Nanobody variants against a RelE/ParE family toxin

The target was a type II toxin-antitoxin system RelE/ParE family toxin from Bacteroidota.

Target sequence: MIVSFGHKGLKSFFEKGDSKRLNSSHVEKIRNILARLSSAKDLRDMNYPGSNLHPLKKPPFRGFYSVNVSGNYRIVFRFENGDAYDVDYLDTH

Starting nanobody, numbered sequentially: QVQLQESGGGLVQAGGSLRLSCVASGRLESDAGTVWFRQAPGKERKFVAAIRDDRTNYAESVKGRFTISRDNAKNTVHLQMNSLKPEDTAVYYCHSFEFSPKKDYWGKGTQVTVSS

The predicted pose of the binder on its target:
């Protein structure tokens, strides 16, 4: 279950359908990533082809995991006991 | 090959109830996840509710009014919608996904219209 968002635009998109703060070409992929994350029981559920699931090792996201959106964009999150926290949307340029 | 079919939409007065169904026509893995989305005219699809096994979650706007459930014997997921409001008017889509192998499936949607 997604418990919290670290990104207001991502939260608004997931809860209200407002995509103004997101790259418009990523909207469908972000929706599908968040749907999968909301139903994930453990971290391996996010290890699907093309996700490049991996832990982040640098501040401020040490202890987070990353999955690819497209290009330099990522969805990052903490994951504990079947729940996702501080879900964020990053441009890694 | 799996196909999803939504049903149970229609026209209902505010305060009324509808029960949507999402039926898979093929075999899904037993722990497949299912999510309901809805799309109002001119808006993006937004999350409504999700179920996997016995775990459920809901959008804040529908908590306490909507209930998602699964009937594995019939390969069907239901969305019970109570205390309907005009702002619940949308096309409702189901989306199922498998985790090994990774596969995603979408339904064609069912229209829900709530009149005041």

All structures and binding effects here were predicted from modelled interfaces rather than measured.

The T56R/F99T variant was predicted to engage the target less strongly than the starting design, which remained the template. The binder's Thr56 in CDR2 had only grazed target Met1, while Phe99 in CDR3 had rested against target Asp45. The variant could not be placed reliably, and either the added charge or the lost ring may have been responsible.

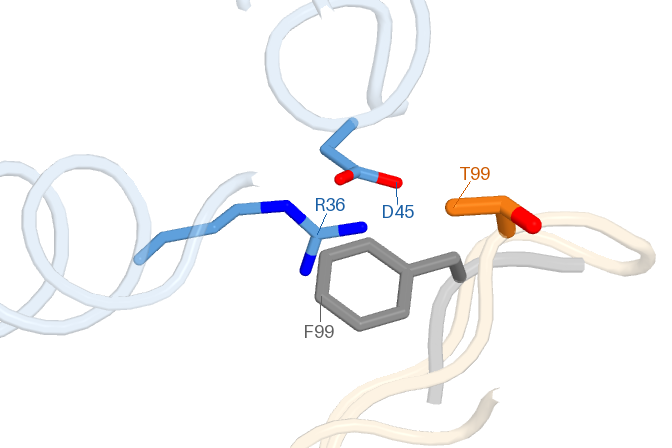
F99T beside target Arg36 and Asp45, with the old side chain gray, the new one orange and target residues blue. Each close-up shows one of several predicted models, with close polar atoms joined by dashes; only those that persist from model to model count as bonds in the text.

Swapping in S100G gave a stronger predicted binder, which became the template. Neither serine nor glycine at this CDR3 position touched the target consistently, so the contacts did not explain the gain. Glycine may have let the loop bend more comfortably.

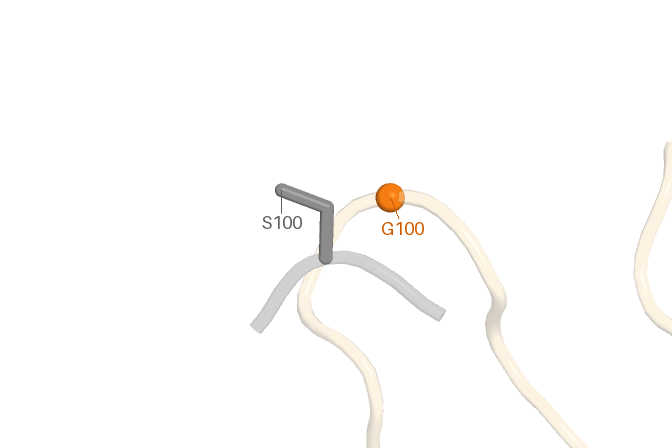
S100G, with no target residue close enough to draw.

For R55K/N57L, the computed verdict was unfavorable. In CDR2, Arg55 had formed a salt bridge with target Asp83 and a hydrogen bond to the backbone of target Gly82, while Asn57 lay against target Met1. No dependable complex emerged. Lysine keeps the charge but lacks arginine's broad hydrogen-bonding head, though the leucine could equally have been the problem.

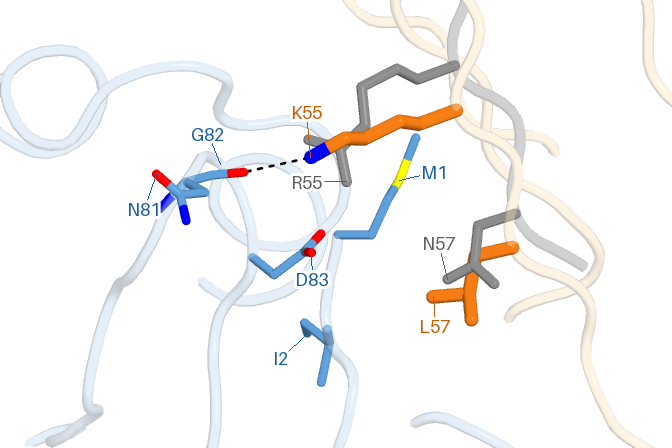
R55K/N57L near target Met1, Gly82 and Asp83.

The N57V variant was predicted to bind far less strongly than the template. Asn57's contact with target Met1 gave way to an uncertain binding mode. A greasy side chain might seem a natural partner for methionine, but this site apparently preferred a polar one.

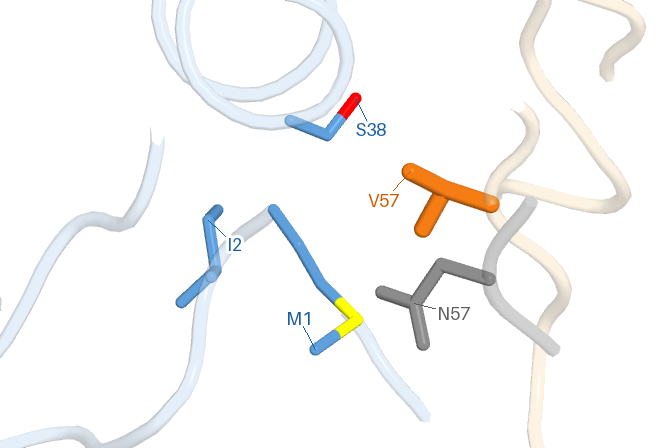
N57V near target Met1, Ile2 and Ser38.

Introducing R52H left a much weaker predicted binder, with no settled position on the target. Arg52 in CDR2 had hydrogen-bonded to the target's Ser39 backbone, lain along its Lys41 and formed a salt bridge with its Asp45. Histidine is shorter and mostly neutral, so it probably could not span those partners.

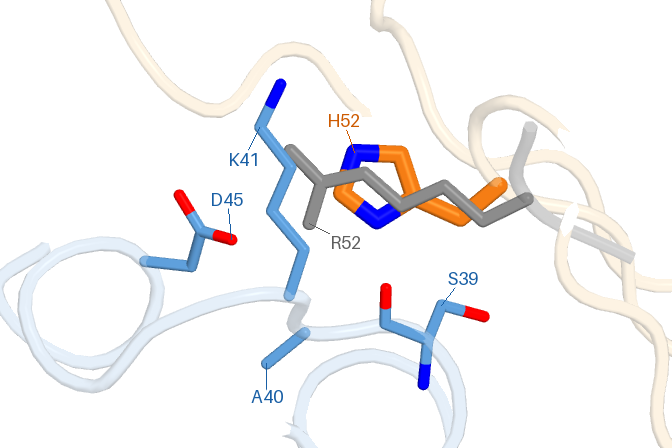
R52H near target Ser39, Lys41 and Asp45.

The computed call on G33V was strongly unfavorable. Gly33 in CDR1 had just brushed target Ser39, and with valine the complex was no longer well defined. There may have been no room for a side chain, or the loop may have needed glycine's backbone freedom.

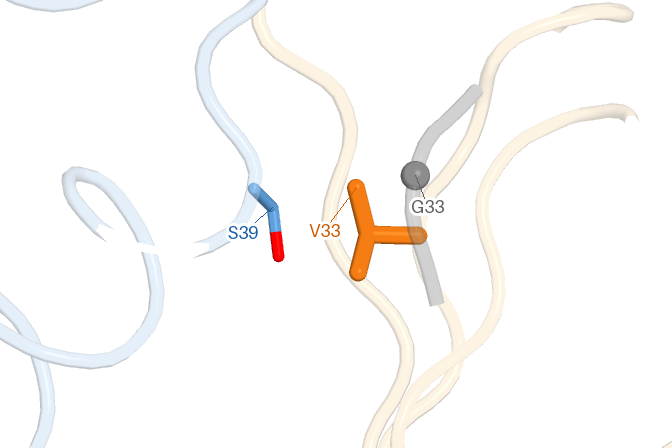
G33V beside target Ser39.

The R55L/N57Y variant bound far more weakly than the template in the prediction and had no reliable orientation. Leucine could not reproduce Arg55's bonds to target Gly82 and Asp83, and tyrosine put a large ring where Asn57 had met target Met1. Their separate costs were unknown.

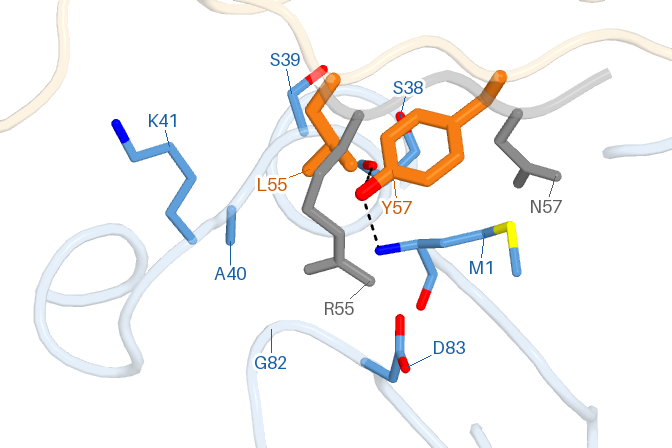
R55L/N57Y near target Met1, Gly82 and Asp83.

Swapping in R52G greatly weakened predicted binding. Glycine removed the side chain that had linked target Ser39, Lys41 and Asp45, and no trustworthy complex remained. Together with the histidine result, this suggested that Arg52 was an anchor.

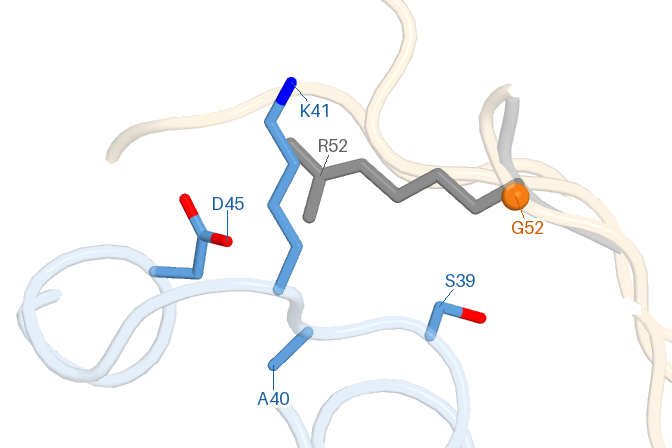
R52G laid onto the earlier design's pose, near target Ser39, Lys41 and Asp45.

F97Y came out as strongly unfavorable for predicted binding. Phe97 in CDR3 had sat against Ala35 and Arg36 on a target helix, whereas the tyrosine variant could not be positioned with confidence. The hydroxyl at the ring's tip may have pointed where it could neither fit nor find a partner.

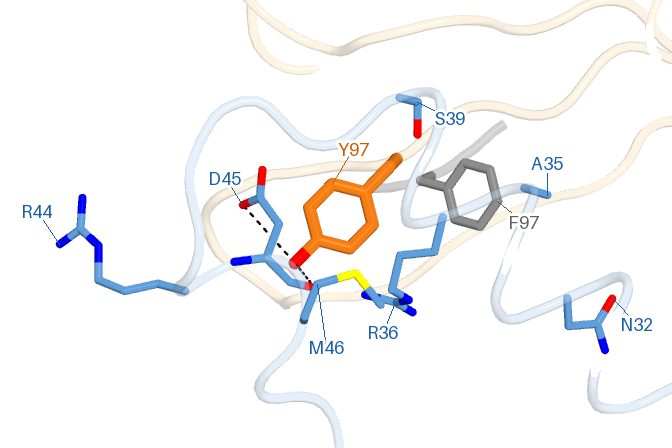
F97Y near target Ala35, Arg36, Ser39 and Asp45.

The V35Y/T56L variant was predicted to engage the target far less strongly than the template. Val35 in CDR1 had lightly touched target Ala35, Ser38 and Ser39, and Thr56 had skimmed target Met1. The binding mode became unclear. Crowding of the helix by tyrosine was plausible, but the leucine could not be excluded.

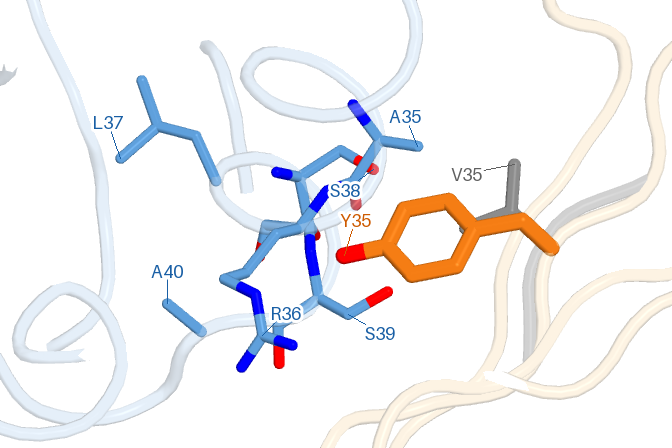
V35Y laid onto the earlier design's pose, near target Ala35, Ser38 and Ser39.

Introducing F97W/D104N produced a much stronger predicted binder, and both changes joined S100G in the template. Phe97 had contacted target Ala35 and Arg36. Trp97 stayed against Arg36, reached target Asp45 and hydrogen-bonded to target Ser39, as suits a broad ring carrying an NH donor. Also in CDR3, Asp104 had only grazed Arg36, whereas Asn104 settled against target Asn32.

Elsewhere, binder Val35 closed up to target Ser38, and Ala50 and Arg55 to target Met1, while Phe37 left target Arg31 and Phe99 left Ser39. This variant alone could not divide the credit between the changes.

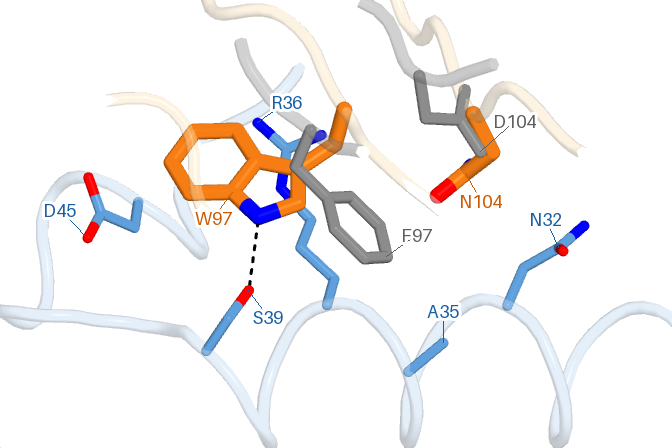
F97W/D104N near target Asn32, Arg36, Ser39 and Asp45.

For D53K/E98L, the computed verdict was strongly unfavorable. Asp53 in CDR2 had formed a salt bridge with target Lys41, and Glu98 in CDR3 had brushed target Arg36. Neither replacement kept a lasting contact, and binder Arg52 and Lys102 lost touch with target Lys41 and Tyr48, respectively. Repulsion between the new lysine and Lys41 was a likely factor, although both changes removed an acid near a positive target residue.

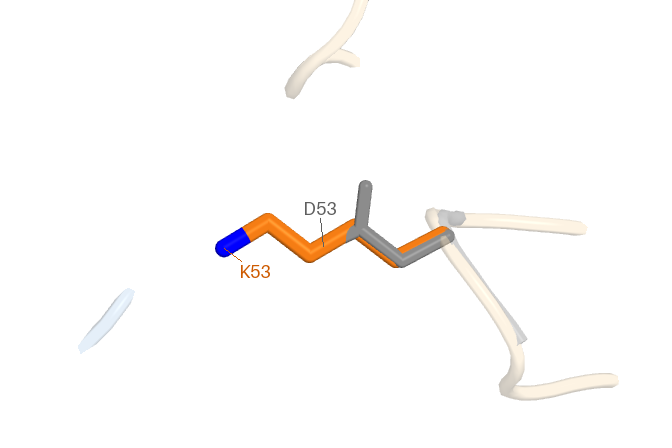
D53K, with the old binder laid onto the new pose and no target residue close enough to draw.

The W97F variant was predicted to bind far less strongly than the template. Phenylalanine lay against target Ala35, Arg36 and Ser39 but gave up the Ser39 hydrogen bond and the Asp45 contact. Binder Val35 and Ala50 also lost their contacts with target Ser38 and Met1, and gains elsewhere did not compensate. Because Asn104 stayed, this isolated tryptophan as a major contributor. Given the tyrosine result, the indole's shape and donor position probably mattered more than polarity alone.

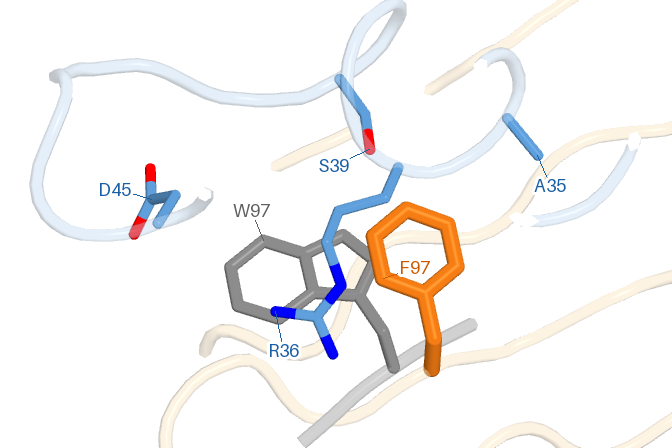
W97F near target Ala35, Arg36, Ser39 and Asp45.

Swapping in R52G/W97G left a much weaker predicted binder that could not be docked convincingly. Both removed side chains had hydrogen-bonded to target Ser39 and contacted target Asp45. R52G had already been very costly alone, so this said little about Gly97.

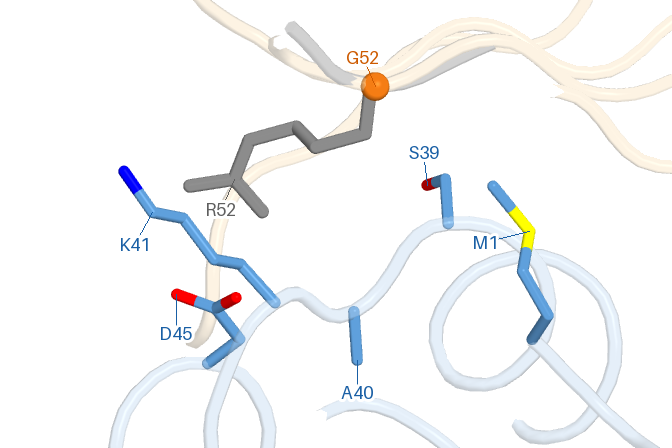
R52G laid onto the earlier design's pose, near target Ser39, Lys41 and Asp45.

The computed call on R52K/N57S was strongly unfavorable. Lys52 lay along target Ser39, Ala40 and Lys41, but without arginine's backbone hydrogen bond or its salt bridge to target Asp45. Ser57 still touched target Met1, as Asn57 had, while binder Arg55 lost Met1 and Val35 lost target Ser38. Positive charge alone seemed insufficient at position 52, though the serine may have shared the blame.

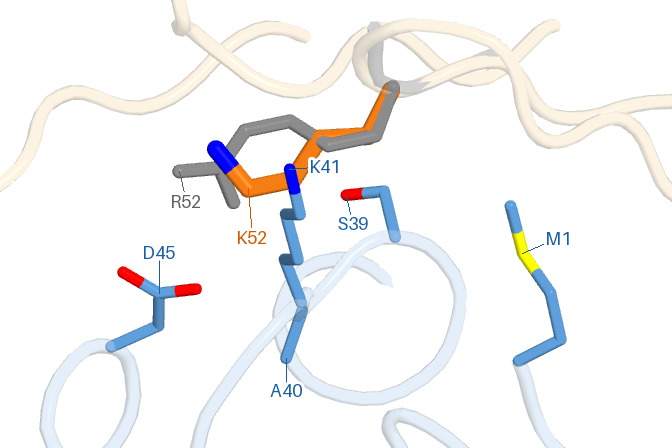
R52K near target Ser39, Ala40, Lys41 and Asp45.

The G33N variant was predicted to engage the target far less strongly than the template. Gly33 had made only glancing contact with target Ser39, yet asparagine left the complex poorly defined. Since polar and nonpolar replacements both fared badly, space or backbone shape was the likelier constraint.

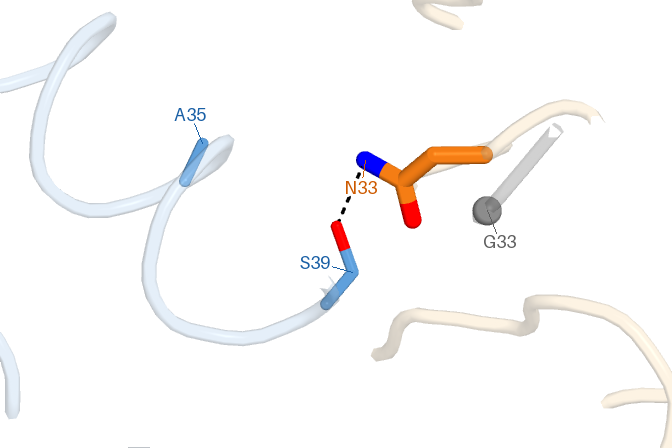
G33N near target Ala35 and Ser39.

The best design overall carried F97W/S100G/D104N. It was predicted to bind far better than the start, with a confidently modelled interface.

Final sequence: QVQLQESGGGLVQAGGSLRLSCVASGRLESDAGTVWFRQAPGKERKFVAAIRDDRTNYAESVKGRFTISRDNAKNTVHLQMNSLKPEDTAVYYCHSWEFGPKKNYWGKGTQVTVSS

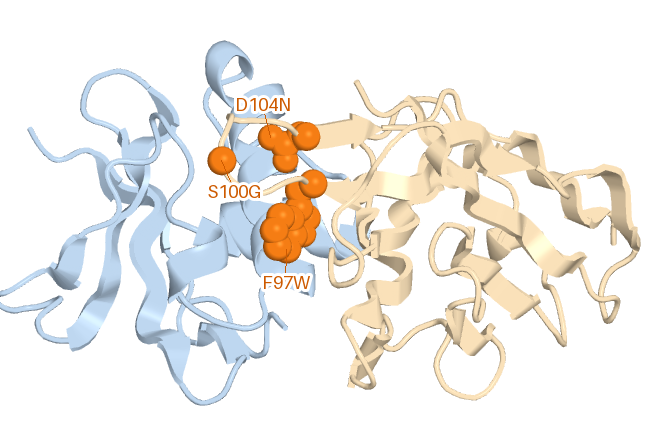
The whole final complex, with the target pale blue, the binder pale orange and side chains that differ from the start as orange spheres.

For this target, the predictions favored a binder that gripped the patch around Arg36, Ser39 and Asp45 with tryptophan at position 97 and arginine at 52. They also favored keeping an acid at binder position 53 for target Lys41, arginine at 55 for target Asp83 and the nearby backbone, and asparagine at 57 beside target Met1, although 53 and 55 were only changed alongside other positions. Glycine was preferred at 33 and 100, while the separate value of Asn104 remained unknown.

The modelled interface also included framework residues that were never varied. Binder Glu44 formed a salt bridge with target Arg31, Phe37 and Phe47 met target Phe14, and Trp106 lay against target Arg31 and Ala35.

The predictions argued against replacing Arg52, adding a side chain at 33, or using tyrosine or phenylalanine at 97. They also disfavored hydrophobic residues at 57 and, less certainly, bulk at 35 or a positive charge at 53.